Q: The target is an Enterobacterales protein containing a colicin E5 ribonuclease domain: MNGRGWSEQDVKDTVAHGPKGKSVDKRSPKKTPPDYLGRNDTATVYGKPGEYVVVNDRTGEVVQVSDKKDPEWVDDSRIQWEKK

The starting antibody Fv is: VH: EVQLLESGGGLVQPGGSLRLSCAASGFTFSIYIMSWVRQAPGKGLEWVSSINFLGKYTYYADSVKGRFTISRDNSKNTLYLQMNSLRAEDTAVYYCARGVLSLGPLFSDEPVWGQGTTVTVSS VL: QAVLTQPASLSASPGASASLTCTLRSGISVGGYSIYWYQQKPGSPPQYLLRYKSDSDKQQGSGVPSRFSGSKDASANAGILLISGLQSEDEADYYCMINHGAGTVFGGGTKLTVL

Modelled complex:
């Protein structure tokens, strides 16, 4: 998270603004220490394009953050942003 | 000061129903996963149920699944547990807890427990 | 097979140290887990003591004396709560807890007696 410009408080503040889209958490077992069970869950996206957090709906885990330091960031293709 | 205050416990017959409430104060309730944990007389702690931030996703121990319903009202900073089809083995002190289910950075804050409310299921 | 196993009771003298263990079942390695510890006195709710994952990733609960500390014994596959300089008020039940999968799992608890 910090390597991409996100503090824990930044994540909390972003989630507090409410959901902005949908995604998935399909992490393989290798990517889910310490349980190594993998994930197969829906996820909720918070924030805005280029500046977002993806949270697993079942576990509350932060699955992904965008790189706020990268002006060329390409959003994850699995994200379905809500219309305004 | 962070506080959790449970209410709604009491004496109920087997097969009866009861609704527990937990009033939260001193923190931003809407960004925390909340949990119910119970303790039968003379026994250890048992996780009962958890609910995500907006109340859409709920989780239950197998022993209560299908009988208990967790819910929340973020506008009132309140957590609920609707208990139906109560059994003698549901007799316990029921605690409201913040941060007991903590799998991500949103829950690095220290856990907080309420004082508990007692449920007795007896003929 | 229980996910977490704690001895039911432990006794120690005032001023001594007590080492409370929380053993994970075979197939689950302690190394990656945060181990949470709670103290409970009769008639009271549990009180958070501390969390230990590693020396660089741990948290002391607010107001919890430094004589309470956490560690791990990897060869025993266990989390450890160390209480040094035991005082009579340390007599209590102690629970460990982990988050495993999507759920929360408690140990059975250890009753610590200070004689």
């Amino acid at each position: 998270m910090n390597g991409r410009g996100w503090s824990e408080q930044d994540v909390k503040d972003t989630v507090a603004h409410g959901p902005k889209g949908k995604s998935v958490d399909k992490r393989s077992p290798k990517k889910t220490p310490p349980d190594y069970l993998g994930r197969n869950d829906t996820a909720t996206v918070y924030g805005k394009p280029g500046e977002y957090v993806v949270v697993n709906d079942r576990t509350g885990e932060v699955v992904q953050v965008s790189d706020k330091k990268d002006p060329e960031w390409v959003d994850d293709s699995r994200i379905q942003w809500e219309k305004k | 000061e962070v506080q959790l205050l449970e209410s709604g416990g009491g004496l109920v017959q087997p097969g009866g129903s009861l609704r527990l409430s937990c009033a939260a104060s001193g923190f931003t309730f809407s960004i925390y996963i909340m949990s119910w944990v119970r303790q039968a007389p003379g026994k250890g702690l048992e996780w009962v149920s958890s609910i995500n931030f907006l109340g859409k996703y709920t989780y239950y121990a197998d022993s209560v699944k299908g009988r208990f319903t967790i819910s929340r009202d973020n506008s009132k900073n309140t957590l609920y547990l609707q208990m139906n089809s109560l059994r003698a083995e549901d007799t316990a002190v029921y605690y409201c807890a913040r941060g007991v289910l903590s799998l991500g950075p949103l829950f690095s804050d220290e856990p907080v427990w309420g004082q508990g409310t007692t449920v007795t299921v007896s003929s | 097979q229980a996910v977490l196993t704690q001895p039911a009771s432990l006794s120690a003298s005032p001023g001594a140290s007590a080492s409370l263990t929380c053993t994970l079942r075979s197939g689950i390695s302690v190394g990656g887990y945060s181990i949470y510890w709670y103290q409970q006195k009769p008639g009271s709710p549990p009180q958070y003591l501390l969390r230990y994952k590693s020396d660089s990733d741990k948290q002391q609960g607010s107001g919890v004396p430094s004589r309470f500390s956490g560690s791990k014994d990897a060869s025993a596959n266990a989390g450890i709560l160390l209480i040094s300089g035991l005082q009579s008020e340390d007599e209590a039940d102690y629970y460990c807890m982990i988050n495993h999968g999507a759920g929360t799992v408690f140990g059975g608890g250890t009753k610590l007696t200070v004689l």

Where do they meet?

A: Heavy-chain loops cover the target's helix at E8 to A16 and its loop around D57 and R58, while the light chain reaches P34. H: and L: mark the antibody chains, target residues have no prefix, and numbering is sequential along each chain. All structures and outcomes here are computed, with nothing measured.

Q: What does H:F53→M + H:F107→K + L:G32→V do in the first round?

A: H:F53 in CDR-H2 rests on V15, H:F107 in CDR-H3 grazes E8, and L:G32 in CDR-L1 grazes P34. The result is a large predicted loss. No reliable pose emerges, so contacts cannot identify the cause.

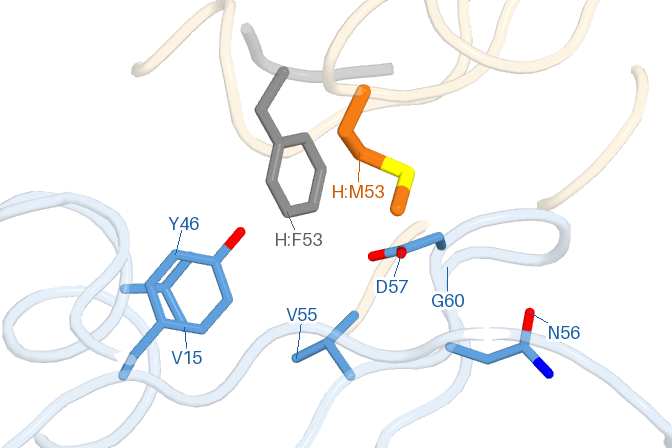
H:F53→M near V15 and V55, with the old side chain gray, the new one orange and target residues blue. Throughout, dashed lines are the polar contacts of just the one model drawn; the discussion ignores those that don't recur across predictions.

Q: And H:Y57→F + H:F107→L + L:V30→I?

A: H:Y57 in CDR-H2 lies against D57 and hydrogen-bonds to it, H:F107 grazes E8, and L:V30 has no lasting contact. This ranks better and becomes the baseline. H:F57 gives up the hydrogen bond but covers D57 and R58, suggesting that the ring matters more than the hydroxyl. The other two make no steady contact, and H:Y59 loses its bond to the R58 backbone.

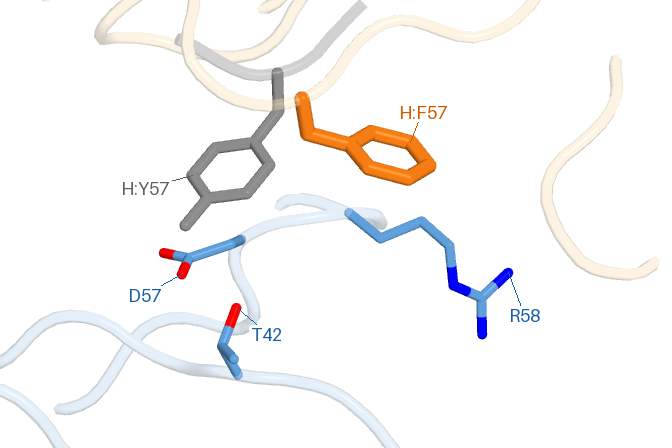
H:Y57→F beside T42, D57 and R58.

Q: What about H:I31→M + H:N52→K?

A: H:I31 in CDR-H1 sits on K12, V15 and A16, and H:N52 hydrogen-bonds to the D57 backbone. The modelled interface deteriorates sharply, leaving no dependable pose. Longer side chains may fit poorly here.

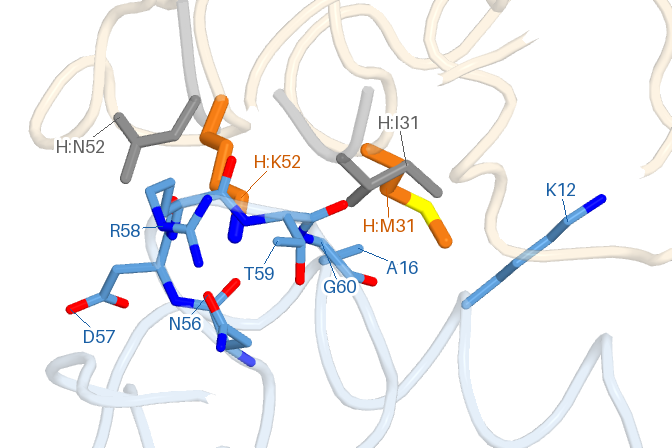
H:I31→M + H:N52→K overlaid on the baseline pose, near K12, A16 and D57.

Q: How does H:D109→I + L:G32→N fare?

A: H:D109 in CDR-H3 forms a salt bridge with K12, though close to the like-charged E8, and L:G32 brushes P34. It ranks far worse, and its placement is uncertain. Losing the bridge is a plausible cause.

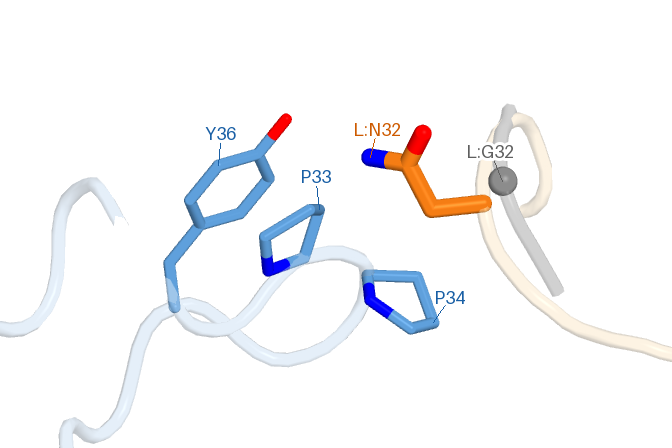
L:G32→N overlaid on the baseline pose, near P33, P34 and Y36.

Q: What comes of H:N52→V + H:F53→M?

A: H:N52 bonds to the D57 backbone, and H:F53 lies on V15 and V55. The pair brings a predicted gain and is carried forward. H:V52 skims D57 and R58, and H:M53 settles on G60. H:L54 gains T44 and H:Y59 regains its R58 bond, while L:A102 leaves R58. CDR-H2 may seat better as a whole.

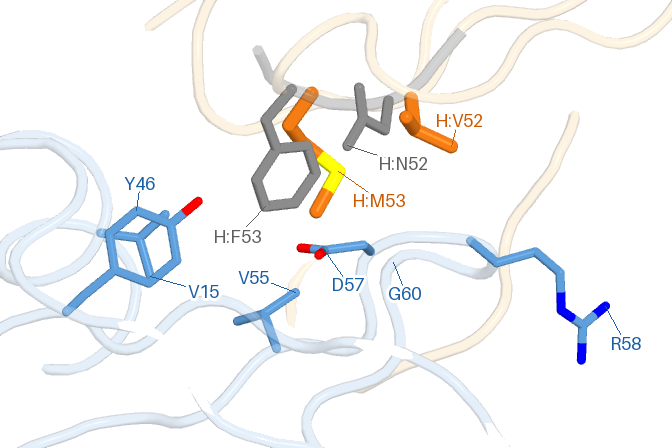
H:N52→V + H:F53→M among V15, V55, D57, R58 and G60.

Q: And H:Y59→E + H:D109→Y + L:G32→Y?

A: H:Y59 bonds to the R58 backbone, H:D109 pairs with K12, and L:G32 brushes P34. A large predicted loss follows, with no trustworthy pose. Removing two polar anchors together may be too costly.

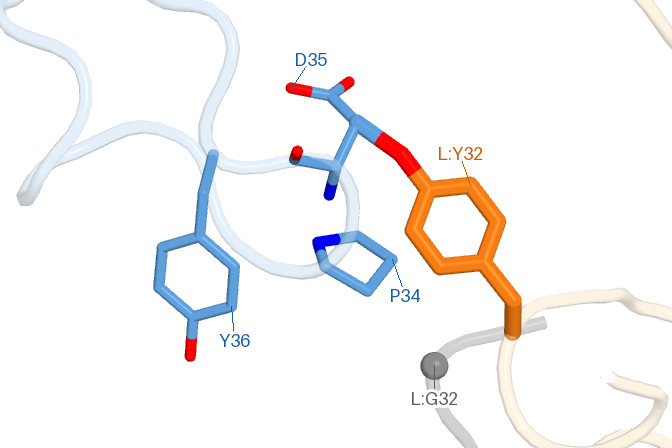
L:G32→Y beside P34, D35 and Y36.

Q: What happens with H:L54→A + H:P105→L?

A: H:L54 in CDR-H2 covers P19 and T44, and H:P105 in CDR-H3 covers M1 and V62. The variant ranks much worse. H:A54 loses contact, H:L105 keeps only V62, and H:K56 stops leaning on D57, although H:Y59 now rests on R58. Reduced nonpolar packing probably explains it.

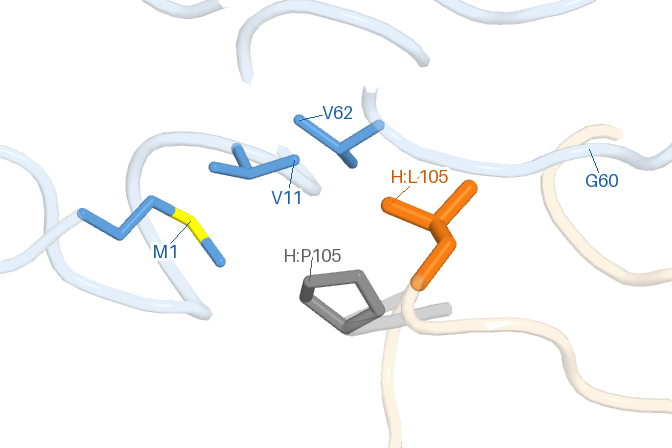
H:P105→L near M1, V11 and V62.

Q: How about H:F57→Y + H:P105→G + H:S108→T?

A: H:F57 lies on D57 and R58, H:P105 on M1 and V62, and H:S108 hydrogen-bonds to E8. The ranking is essentially unchanged, so the baseline stays. H:Y57 keeps the packing, H:G105 loses contact, and H:T108 bonds to E8 through both backbone and side chain. These effects may cancel.

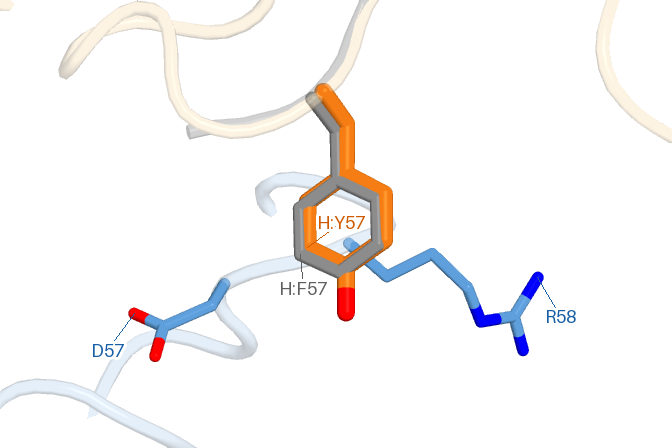
H:F57→Y beside D57 and R58.

Q: What does H:T28→I + H:I33→L + H:L103→D give?

A: In CDR-H1, H:T28 grazes A16 and H:I33 grazes T59 and G60; in CDR-H3, H:L103 rests on T59. The modelled interface deteriorates greatly, and the pose shifts. H:I28 meets A16 and H:L33 skims T59, but H:D103 has no steady partner. A carboxylate probably suits this partly acidic surface poorly.

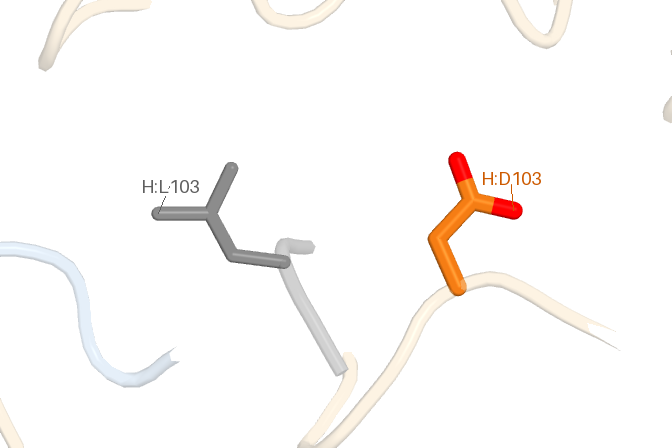
H:L103→D, with the old binder overlaid on the new pose and no target residue drawn.

Q: And H:V52→Y + H:F57→Y?

A: Both old residues touch D57 and R58, the valine only lightly. This ranks far worse and cannot be placed reliably. Earlier designs tolerate H:Y57, so suspicion falls on the bulk of H:Y52.

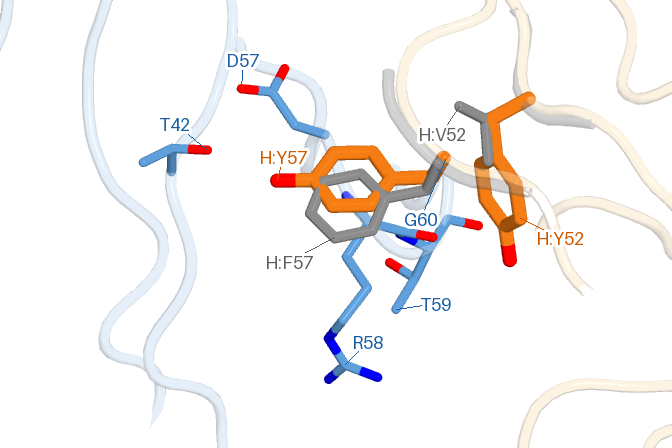
H:V52→Y + H:F57→Y overlaid on the baseline pose, near D57, R58 and T59.

Q: What about H:F57→T + H:Y59→W + L:Y33→W?

A: H:F57 covers D57 and R58, H:Y59 bonds to the R58 backbone, and L:Y33 in CDR-L1 lies against P34. The predicted loss is large, with no credible pose. Removing one ring and enlarging two may spoil the fit.

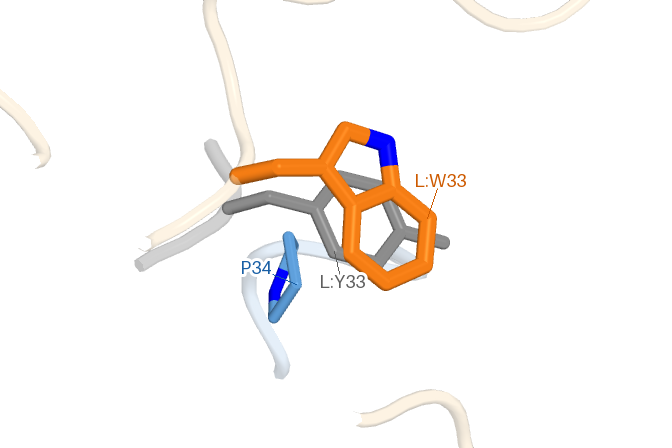
L:Y33→W overlaid on the baseline pose, beside P34.

Q: How does H:L106→K + H:S108→N + L:Y33→I do?

A: H:L106 in CDR-H3 sits against K12 and V62, H:S108 bonds to E8, and L:Y33 covers P34. It ranks much worse. H:K106 and H:N108 merely brush E8, and L:I33 loses P34. New packing by H:T28 and H:L107 apparently cannot offset three weakened contacts.

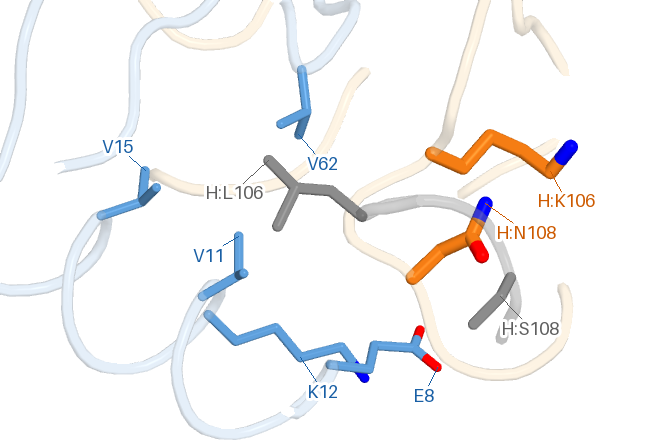
H:L106→K + H:S108→N near E8, V11, K12 and V62.

Q: And H:V52→S + H:P105→H + H:L106→K?

A: H:V52 skims D57 and R58, H:P105 covers M1 and V62, and H:L106 meets K12 and V62. The modelled interface deteriorates severely. H:S52 grazes D57, H:H105 makes no lasting contact, H:K106 turns to M1, and H:M53 trades G60 for V55. Losing both contacts with the nonpolar V62 probably contributes.

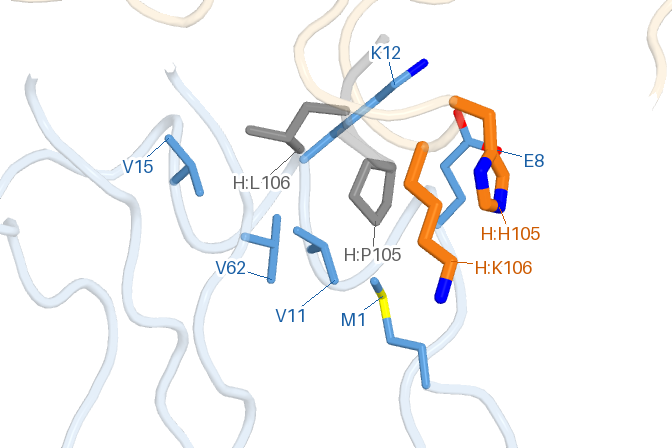
H:P105→H + H:L106→K near M1, K12 and V62.

Q: What follows from H:G99→I + H:S108→T + L:G32→D?

A: H:G99 in CDR-H3 has no steady contact, H:S108 bonds to E8, and L:G32 brushes P34. A predicted gain makes this the baseline. H:T108 adds a backbone bond to E8, and L:D32 rests on P34 and hydrogen-bonds to Y36. H:L103 gains V15, V55 and a backbone bond with G60. H:I99 stays off the target but might shape the loop; the credit cannot be divided.

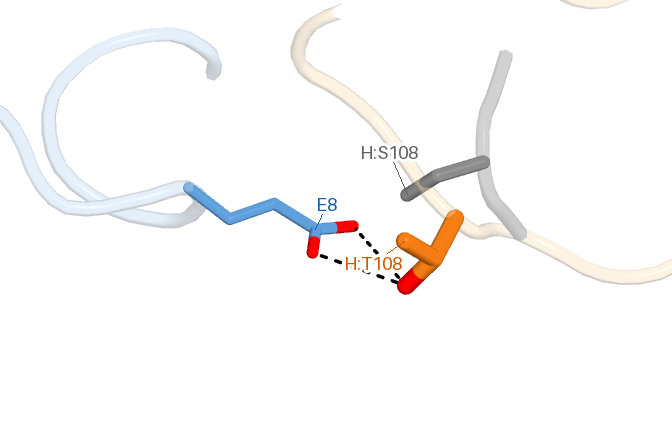
H:S108→T beside E8.

Q: What about H:M53→S + H:Y59→W + H:L106→M?

A: H:M53 lies on G60, H:Y59 leans on R58 and bonds to its backbone, and H:L106 nestles among M1, V11 and V62. This ranks far worse, without a dependable pose. Reshaping three contacts at once may be too disruptive.

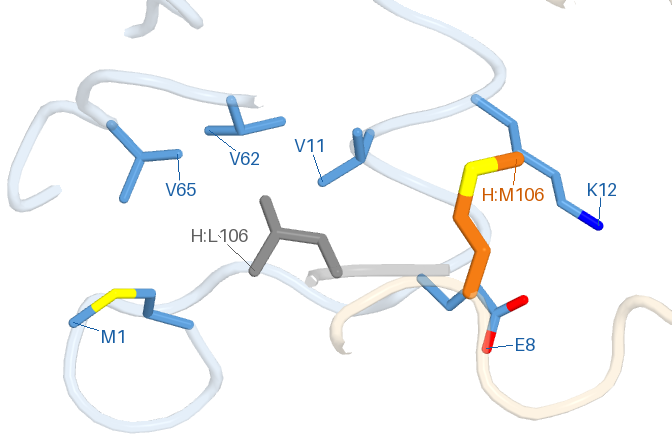
H:L106→M overlaid on the baseline pose, near M1, V11 and V62.

Q: And H:I33→P + H:G104→R + L:D32→K?

A: H:I33 grazes T59 and G60, H:G104 bonds backbone to backbone with V62, and L:D32 engages P34 and Y36. The outcome is a predicted loss with a shifted pose. H:R104 reaches P33 and P34 but nears the like-charged R27, H:P33 loses contact, and L:K32 keeps only P34. H:L106 gains V15, yet H:M53 and H:L103 shed packing. Arginine may pull CDR-H3 out of register.

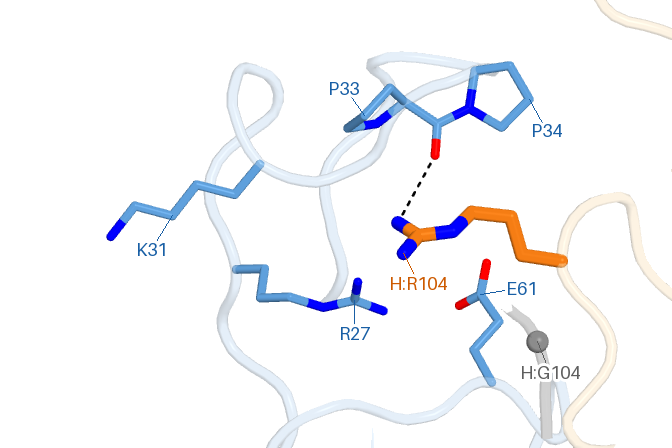
H:G104→R near R27, P33 and P34.

Q: How does H:M34→I + H:K56→G + H:L106→D fare?

A: H:M34 in CDR-H1 has no lasting contact, H:K56 forms a salt bridge with D57, and H:L106 covers M1, V11 and V62. It ranks much worse, and no reliable pose remains. Likely causes are the missing bridge and a charge facing a nonpolar patch.

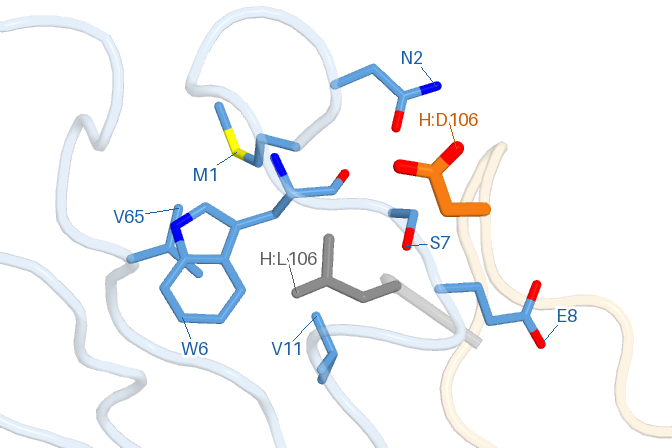
H:L106→D overlaid on the baseline pose, near M1, E8 and V11.

Q: What does H:L103→Y + H:D109→Y do?

A: H:L103 covers V15, V55 and V62 and bonds to G60 through its backbone, while H:D109 pairs with K12. The modelled interface deteriorates. H:Y103 keeps those contacts and L:D32 gains P33, but H:Y109 finds no partner, which points to the lost salt bridge.

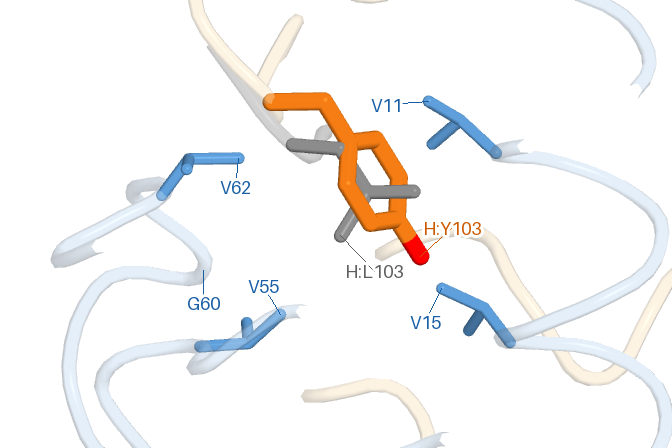
H:L103→Y among V15, V55, G60 and V62.

Q: Which design is best overall?

A: It carries H:N52→V + H:F53→M + H:Y57→F + H:G99→I + H:F107→L + H:S108→T + L:V30→I + L:G32→D. It ranks far better than the start, with a confidently predicted interface. Its sequence is: VH: EVQLLESGGGLVQPGGSLRLSCAASGFTFSIYIMSWVRQAPGKGLEWVSSIVMLGKFTYYADSVKGRFTISRDNSKNTLYLQMNSLRAEDTAVYYCARIVLSLGPLLTDEPVWGQGTTVTVSS VL: QAVLTQPASLSASPGASASLTCTLRSGISIGDYSIYWYQQKPGSPPQYLLRYKSDSDKQQGSGVPSRFSGSKDASANAGILLISGLQSEDEADYYCMINHGAGTVFGGGTKLTVL

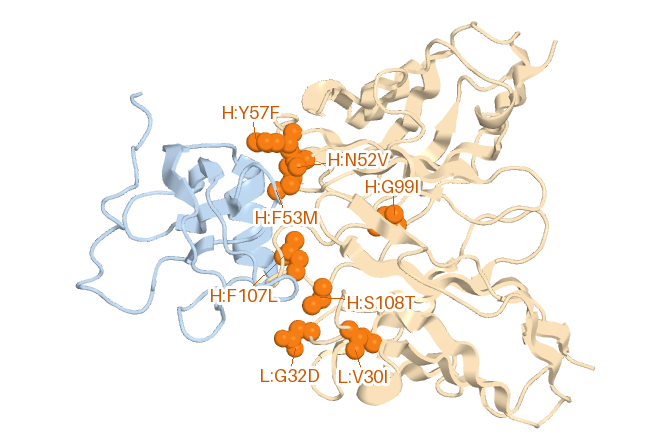
The whole final complex, with the target pale blue, the binder pale orange and side chains that differ from the start as orange spheres.

Q: What does this target want from a binder?

A: Every round combines changes, so single-position preferences are inferences. The predictions favor nonpolar side chains on the patch formed by V11, V15, V55 and V62, supplied by H:I31, H:L103 and H:L106, with the backbones of H:L103 and H:G104 bonding to G60 and V62. In CDR-H2 they favor a compact residue at H:52, packing from H:M53 and H:L54, and the rings of H:F57 and H:Y59 along D57 and R58.

Around that core they favor polar partners: H:D109 for K12, H:T108 for E8, H:K56 for D57 and L:D32 for Y36, with L:Y33 against P34. They disfavor designs that put charge at H:103, H:104 or H:106, add bulk at H:52, shrink H:L54, or replace H:Y59, H:D109 or L:Y33.